# Tuning a nanobody against a bacterial DUF5655 protein

A tyrosine, with a flat ring for packing and a hydroxyl for hydrogen bonding, stood out among the β-strands of the target, a bacterial DUF5655 domain-containing protein. The binder set against it was a nanobody (VHH). All structures and binding outcomes here were computer predictions, and none was measured.

Target sequence: MDINSFLNELLHELSQLDFIDRVDFHLEIITIKGRVFLKKELYFLEIYYNEQTGTTAFALIENRKRIWGIDYDNVKEWHEHPIENPEIHKAITNKSISEVLKELQKIYDSL

Starting nanobody: QVQLQESGGGLVQPGGSLRLSCAASGTSSITDEVGWYRQAPGKERELVASIIGDYFAHYAESVEGRFTISRDNVKNTLYLQMNSLKPEDTAMYYCRDFVYQSWGQGTQVTVSS

Structure prediction before any mutation:
């Protein structure tokens, strides 16, 4: 998926959520880096995507620390950093942007 | 293509600490997707830690809680802080850039009493 298609899908899915405050994305040639600021001000979702490697990373950040995440890279494939113990990596199946954001919604509701 | 150079290896007693550094040479920068591997004599290279950007760190189970990967984007440098070192950590340590699939030349870490 090229970075424009990734960004368009991401923005579409984010627009469906009622807990997003604002977004700040920076596009380079083959990468997207950015933050999705949540209405609960202590939290933002950090996002990274590289269209060449397929590397995809989502991390919920509280006070400069990842408290949850879902990632893909070509070494570990898909894995989760669960909110109950963010230091571990739990192997998971392939996740769509929609599936990641549905999990974020569940976490956000319990914050 | 990026050329990587490790430093900070040495001889240390069990329980000691070292900090490894990795920098790109010339006008190159390390990318957002970088990590550390190690290779003990007679063994395969293994991933020790990797990091994407500032927040997406991962560690091998054998080093979790003892090692910390970090980056300094101003200095364009990747670090590996190694605490509570054990003889089993003795190896040549390599940094790698996953985007360019580039390796450093290695720095030796030796943990012995």
């Amino acid at each position: 998926m090229d970075i424009n298609s990734f960004l368009n899908e991401l923005l579409h899915e984010l627009s469906q959520l009622d807990f997003i405050d604002r977004v700040d994305f920076h596009l380079e040639i083959i990468t997207i880096k950015g933050r999705v600021f949540l209405k609960k001000e202590l939290y933002f979702l950090e996002i990274y995507y590289n269209e060449q490697t397929g590397t995809t990373a989502f991390a919920l950040i509280e006070n400069r620390k990842r408290i949850w995440g879902i990632d893909y890279d070509n070494v570990k494939e898909w894995h989760e950093h669960p909110i109950e113990n963010p230091e571990i990596h739990k192997a998971i199946t392939n996740k769509s942007i929609s599936e990641v954001l549905k999990e974020l919604q569940k976490i956000y509701d319990s914050l | 293509q990026v050329q990587l150079q490790e430093s900070g290896g040495g001889l240390v007693q069990p329980g000691g600490s070292l900090r490894l550094s990795c920098a790109a040479s010339g006008t190159s920068s390390i990318t957002d997707e970088v990590g550390w591997y190690r290779q003990a004599p007679g063994k395969e290279r293994e991933l020790v830690a990797s990091i994407i950007g500032d927040y997406f760190a991962h560690y091998a189970e054998s080093v979790e809680g003892r090692f910390t990967i970090s980056r300094d984007n101003v200095k364009n440098t990747l670090y590996l802080q190694m605490n509570s070192l054990k003889p089993e950590d003795t190896a040549m340590y390599y940094c790698r850039d996953f985007v360019y699939q580039s390796w450093g030349q290695g720095t030796q870490v030796t943990v012995s009493s």

Positions are numbered sequentially along each chain, not by an antibody scheme, and every change was made to the binder. The target's tyrosine, Y48, initially touched the binder's D32 and E33 in CDR1 and I52 in CDR2. Each candidate was built on and compared with the template, meaning the best design so far.

## S to V at position 29, I to L at position 30, Y to S at position 55

These changes were predicted to hurt binding. The binder's S29 and I30, in CDR1, had made no lasting contact, while Y55 in CDR2 had rested against the target's E46, I61 and R64. Serine could not cover the same surface, but the candidate had no reliable placement, and the cause remained open.

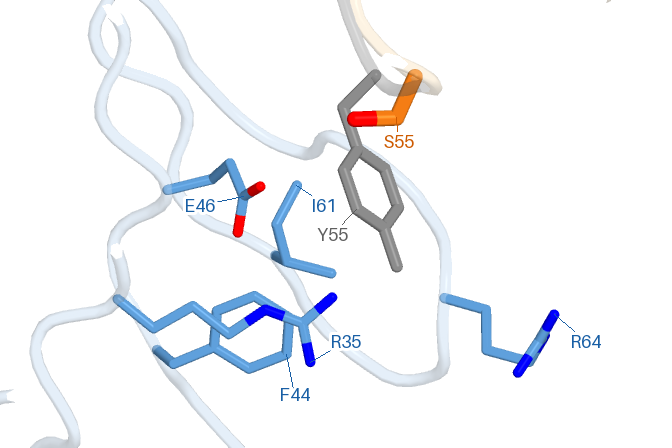
Y to S at position 55, overlaid on the template's pose near the target's E46, I61 and R64, with the old side chain gray, the new one orange and target residues blue. In every panel, a dashed line is a polar contact in that particular model; a bond that most other predictions lack is treated as absent in the text.

## D to N at position 32, Y to D at position 55, F to Y at position 56, F to Y at position 98

This variant showed reduced binding in the prediction, and its position on the target was uncertain. Asparagine removed the charge behind D32's salt bridge to the target's K33, and aspartate at 55 risked repelling the target's E46. Hydroxyls were also added to F56, which had packed on the target's E46, A57, F58 and A59, and to F98 in CDR3, which had touched its V75. Any of these could have contributed.

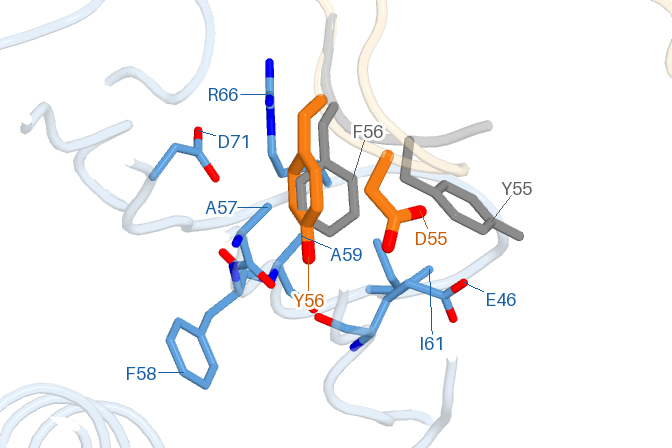
F to Y at position 56 and Y to D at position 55, overlaid on the template's pose near the target's E46, A57 and A59.

## V to M at position 34, G to L at position 53, A to I at position 57

Carrying these changes, the binder was expected to attach much more firmly. Glycine at 53, in CDR2, had made no steady contact, whereas leucine packed against the target's K33, E46 and Y48. Neither M34 nor I57 held a contact, and the backbone hydrogen bond from position 57 to the target's R66 disappeared. Elsewhere, the binder's D54 gained a salt bridge to the target's R35, and V99 reached the target's I30.

Leucine suits an aromatic ring and the carbon stems of charged side chains, so the added packing was a plausible explanation, though it was not tested alone. All three changes entered the template.

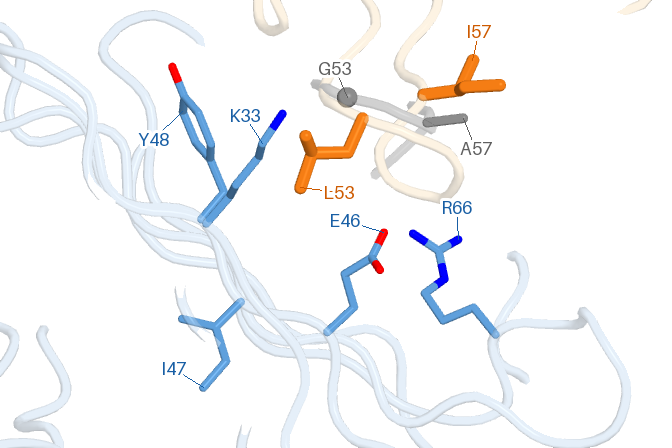
G to L at position 53 and A to I at position 57, with the target's K33, E46, Y48 and R66.

## L to P at position 53, Y to S at position 55, F to Q at position 98

This variant's affinity was estimated to be far lower than the template's, and no dependable complex emerged. Proline probably could not reproduce leucine's reach toward the target's K33 and Y48, and may have distorted CDR2. The ring at 55 also went, as did one at 98 that had only grazed the target's N50 and T53.

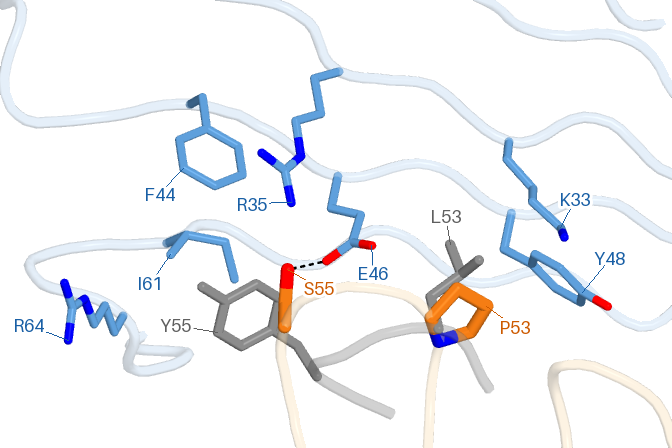
Y to S at position 55 and L to P at position 53, with the target's K33, E46, Y48 and I61.

## Y to S at position 55, H to D at position 58, F to D at position 98

These changes were roughly neutral for predicted binding. H58, in CDR2, had simply leaned on the target's K76. Aspartate formed salt bridges with both R66 and K76 and a hydrogen bond to H89, though it also lay near the target's acidic D71. S55 traded the tyrosine's broad packing for a hydrogen bond to the target's E46, and D98 only brushed its T53.

With the binder's D54 also losing its salt bridge, gains and losses may have cancelled. The template stayed, but tyrosine at 55 was evidently replaceable.

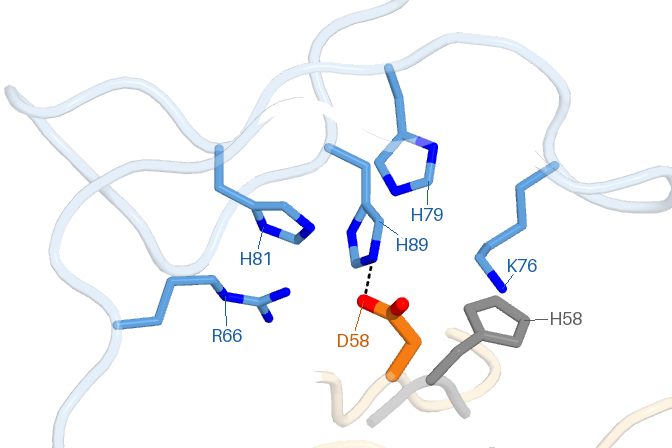
H to D at position 58, with the target's R66, K76 and H89.

## E to L at position 33, I to L at position 52, Y to T at position 55, F to E at position 56

This variant showed sharply reduced computed binding and could not be placed with confidence. The binder's E33 had hydrogen-bonded to the target's Y48, N50 and T55, which a leucine side chain cannot do. Glutamate at 56 brought a charge to a largely nonpolar patch bordered by the target's acidic E46. Both were likely liabilities, alongside altered packing at 52 and 55.

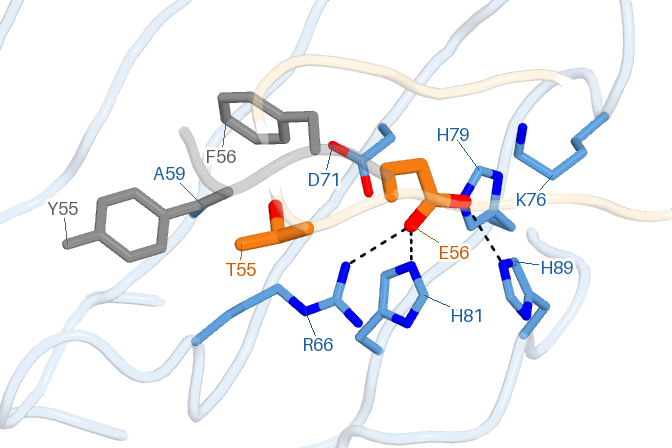
F to E at position 56 and Y to T at position 55, with the target's A59, R66 and D71.

## T to S at position 31, L to G at position 53, I to A at position 57

With these changes, the binder was expected to attach much less firmly. Positions 31 and 57 held no steady contact before or after, but glycine gave up all of leucine's packing on the target's K33, E46 and Y48. The binder's D54 salt bridge and V99's contact with the target's I30 also vanished. Because M34 remained, it seemed insufficient to explain the earlier gain, which strengthened the case for L53.

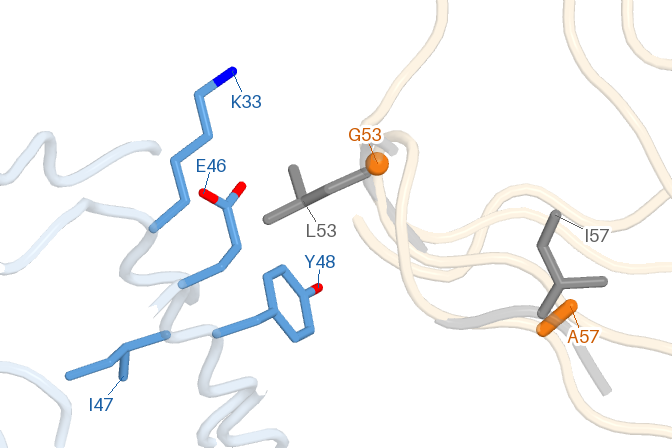
L to G at position 53 and I to A at position 57, with the target's K33, E46 and Y48.

## I to A at position 52, F to N at position 56, V to S at position 99

The estimated affinity fell far below the template's, and the binding geometry was unresolved. Each change shrank a hydrophobic side chain: I52 had lain on the target's Y48, F56 on the strand around its A57, and V99 on its I30 and T31. Losing so much nonpolar surface probably left too little to seat the binder.

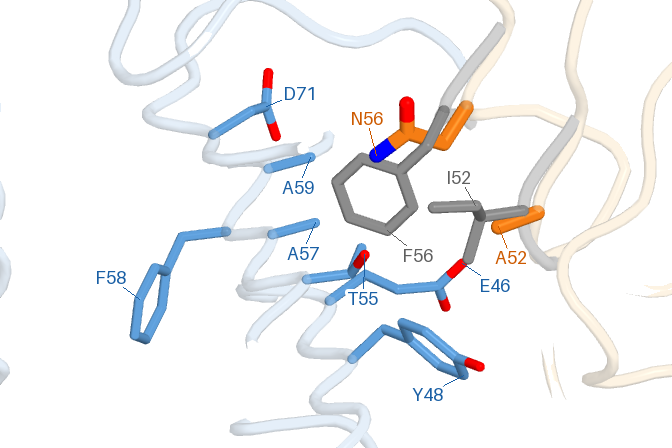
F to N at position 56 and I to A at position 52, overlaid on the template's pose near the target's Y48, A57 and A59.

## D to H at position 32, L to V at position 53, D to T at position 54, F to L at position 98

These changes were predicted to hurt binding severely, leaving no trustworthy arrangement. They removed the acids that had paired with the target's K33 and R35 and shortened the side chain at 53, any of which might have loosened the fit. The replaced F98 had made only glancing contact.

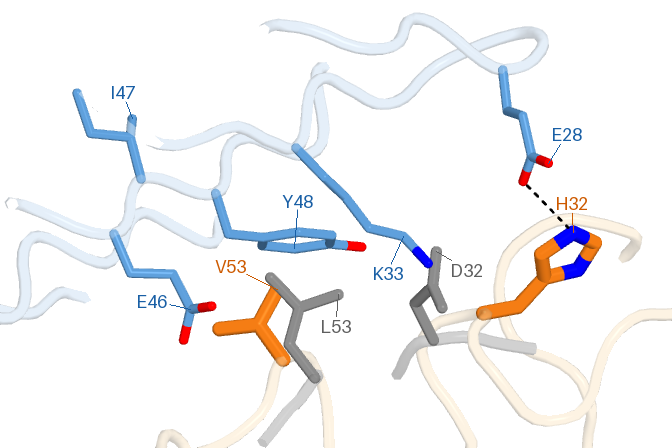
L to V at position 53 and D to H at position 32, with the target's E28, K33 and Y48.

## D to Y at position 32, F to Y at position 98, Q to E at position 101

This variant showed greatly reduced binding in the model, which found no convincing fit. F98 and Q101, both in CDR3, had only skimmed the target around T53. The likelier cause was therefore at 32, where a bulky, neutral ring replaced the salt-bridge partner of the target's K33.

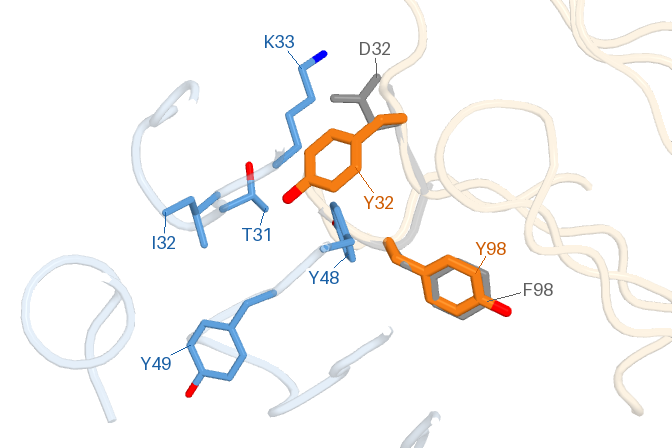
D to Y at position 32 and F to Y at position 98, overlaid on the template's pose near the target's K33 and Y48.

## E to L at position 33, I to V at position 52, L to K at position 53, F to H at position 56

Carrying these changes, the binder was predicted to attach about as firmly as the template, but in a different pose. The old contacts of these positions around the target's Y48 and E46 were gone. L33 now packed on the target's F25, V52 on its L7 and L27, and H56 on its L27, while K53 found no steady partner.

A similar outcome in another pose did not show that the original interface could tolerate these changes. The template was kept.

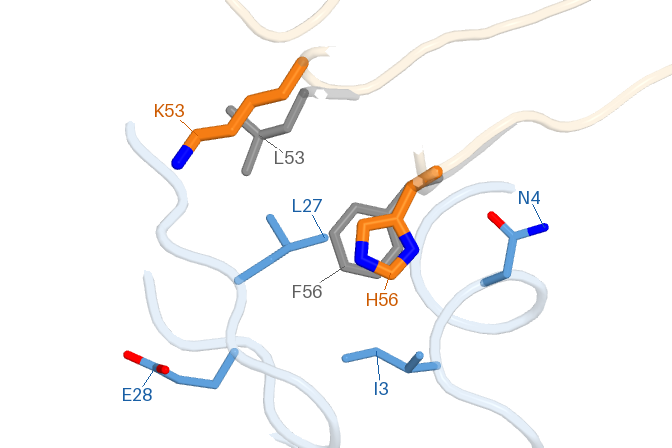
F to H at position 56 and L to K at position 53, with the old binder overlaid on the new pose near the target's L27 and E28.

## T to S at position 31, Y to K at position 55, H to D at position 58

This variant's affinity was estimated to be higher than the template's, and its pose shifted. D58 again replaced histidine's simple packing with salt bridges to the target's R66 and K76, and now hydrogen-bonded to both H81 and H89. K55 kept only E46 among the tyrosine's target contacts, an oppositely charged partner, although the target's positive R35 was also close. S31 held no contact.

The binder's D32 regained the target's Y48 and E33 regained its T53, while D54 lost its salt bridge and L53 left E46. Since D58 had also appeared in a neutral candidate, the gain probably depended on the combination. All three changes were carried forward.

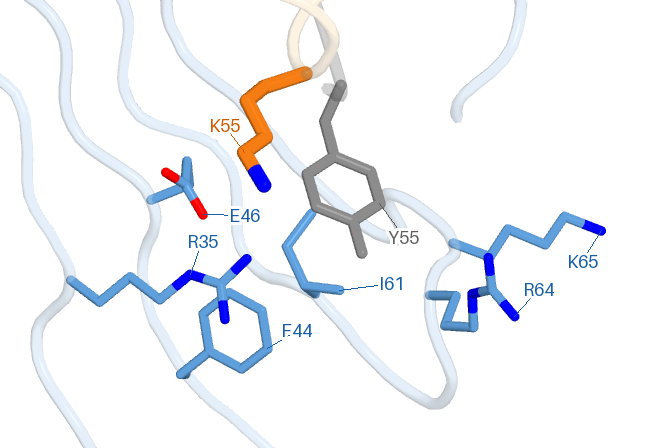
Y to K at position 55, with the target's R35, E46 and R64.

## D to N at position 32, F to W at position 56, D to Y at position 58, Y to L at position 59

These changes were computed to hurt binding badly, and the binder had no clear seat. Neutral residues at 32 and 58 could not keep the salt bridges to the target's K33, R66 and K76. Tryptophan may also have crowded the space F56 had filled between the target's E46, I47, Y48, A57 and A59. Y59, in CDR2, had hardly reached the target's H89.

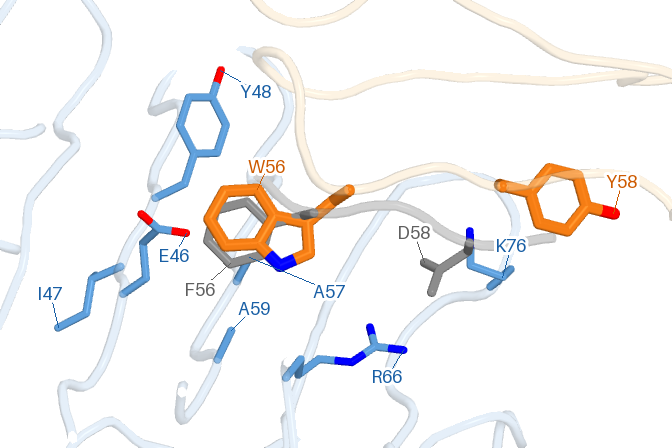
F to W at position 56 and D to Y at position 58, with the target's Y48, A57, R66 and K76.

## D to S at position 32, F to Y at position 56, I to L at position 57, D to F at position 58

This variant showed much weaker predicted binding, without a credible pose. The same two acids were lost, and phenylalanine at 58 offered no hydrogen bonds to the target's histidines. The hydroxyl added at 56 may have suited its nonpolar surroundings poorly. I57 had bonded to the target's R66 through its backbone, which leucine could in principle also do.

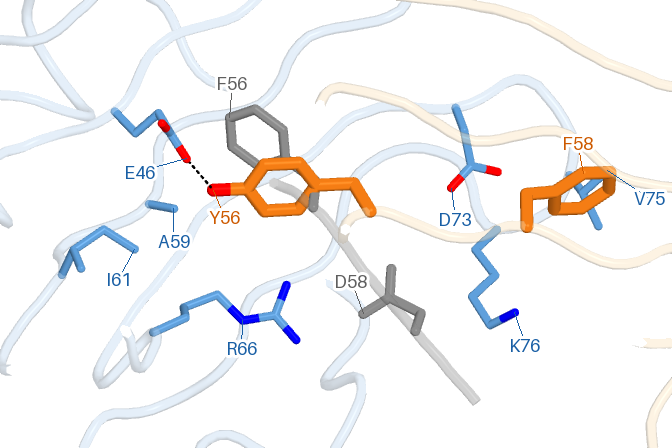
F to Y at position 56 and D to F at position 58, with the target's E46, A59, R66 and K76.

## L to G at position 53, D to Y at position 58, Q to G at position 101

Bearing these changes, the binder was expected to attach far less firmly, and its orientation was in doubt. Q101 had held no contact, so the likely costs were L53's packing on the target's K33 and Y48, and D58's charge pairing with its R66 and K76.

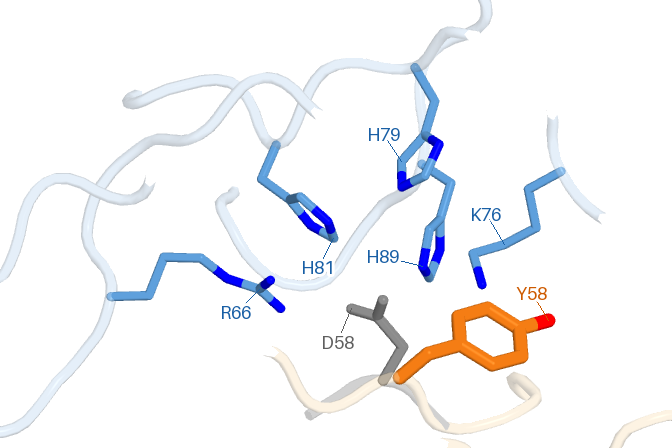
D to Y at position 58, overlaid on the template's pose near the target's R66, K76, H81 and H89.

## S to G at position 28, F to Q at position 98, Y to K at position 100, Q to K at position 101

This variant's estimated affinity exceeded the template's. Position 28 in CDR1 and positions 100 and 101 in CDR3 had no steady contact before or after. At 98, phenylalanine's packing on the target's V75 gave way to a faint touch of glutamine on its T53. The contacts did not explain the gain, which might have involved loop shape or overall charge. All four changes joined the template.

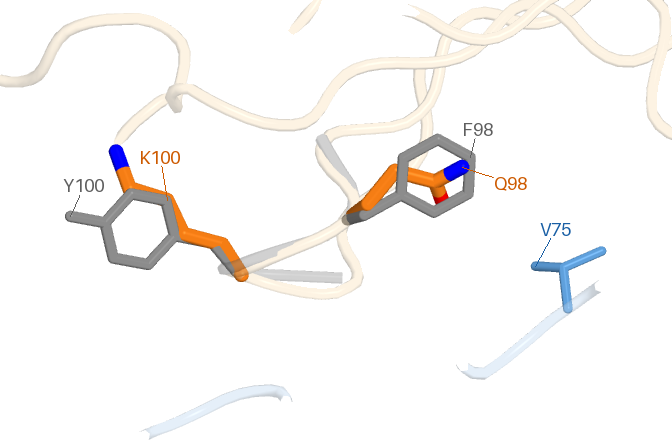
F to Q at position 98 and Y to K at position 100, with the target's V75.

## S to N at position 50, I to D at position 52, Y to N at position 59

These changes were predicted to hurt binding heavily, with no well-defined complex. Aspartate placed a charge where I52 had packed on the target's Y48, probably a poor exchange. The larger asparagine may also have disturbed the hydrogen bond from S50, in CDR2, to the target's K76. Y59's contact had been marginal.

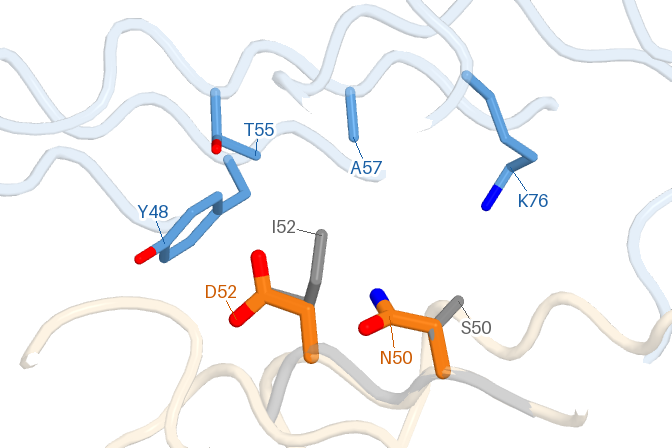
I to D at position 52 and S to N at position 50, overlaid on the template's pose near the target's Y48 and K76.

## E to Y at position 33, I to V at position 52, D to Q at position 58

This variant showed far poorer modelled binding and could not be positioned reliably. The binder's E33 had hydrogen-bonded to the target's Y48, N50, T53 and T55, a network that a tyrosine was unlikely to reproduce. Valine offered less surface to Y48, and glutamine lacked the charge for the target's R66 and K76.

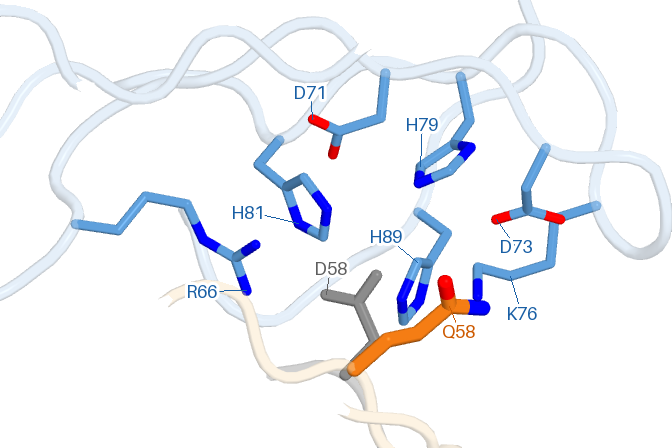
D to Q at position 58, overlaid on the template's pose near the target's R66, K76 and H81.

## F to L at position 56, D to S at position 58, Y to M at position 59

With these changes, the binder was expected to hold on much less firmly, and its placement was unclear. Leucine kept position 56 hydrophobic but lacked the flat ring that had spanned the target's strands. Serine gave up the salt bridges at 58, while methionine replaced a residue at the fringe of the interface. Either of the first two could have accounted for the drop.

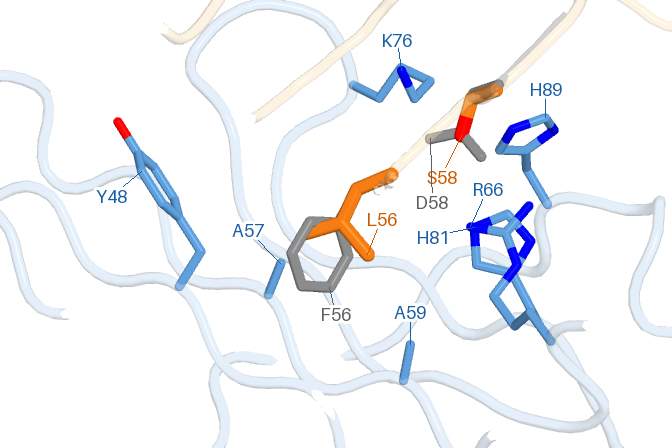
D to S at position 58 and F to L at position 56, overlaid on the template's pose near the target's Y48, A57, R66 and K76.

## The resulting nanobody

The best design was the template that had acquired G28, Q98, K100 and K101. It also carried M34, L53 and I57, along with S31, K55 and D58. Its predicted binding was far better than the starting nanobody's, and its interface was modelled with confidence.

Final sequence: QVQLQESGGGLVQPGGSLRLSCAASGTGSISDEMGWYRQAPGKERELVASIILDKFIDYAESVEGRFTISRDNVKNTLYLQMNSLKPEDTAMYYCRDQVKKSWGQGTQVTVSS

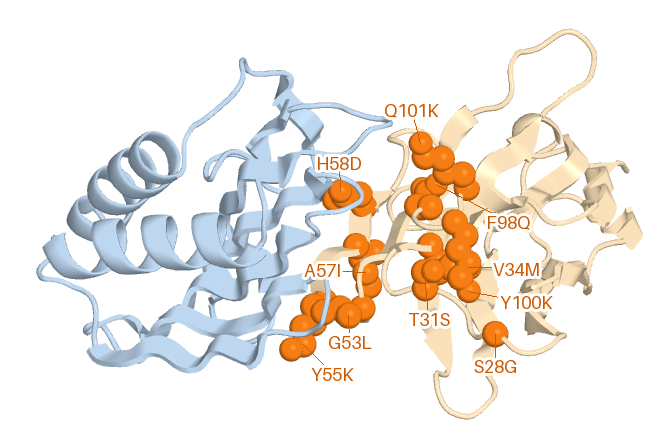
The final complex, with the target pale blue, the binder pale orange and the side chains that differ from the start as orange spheres.

## What this target wanted from a binder

The predictions favored an interface carried by CDR1 and CDR2, with hydrophobic side chains around the target's Y48: isoleucine at binder position 52, leucine at 53 and phenylalanine at 56. Around these, they favored three acids. The binder's D32 paired with the target's K33, E33 hydrogen-bonded to its Y48, N50, T53 and T55, and D58 bridged its R66 and K76.

The binder's S50 added a hydrogen bond to the target's K76, and the backbone of I57 bonded to its R66. Position 55 was more permissive, and its lysine formed a salt bridge with the target's E46 in the final model. CDR3 made little contact and accepted polar and basic residues.

The predictions argued against neutralizing the three acids, shrinking 52 or 53, putting a charge at 52, or replacing F56. Because changes always came in groups, these preferences were inferences from recurring patterns, and none was established for a single residue.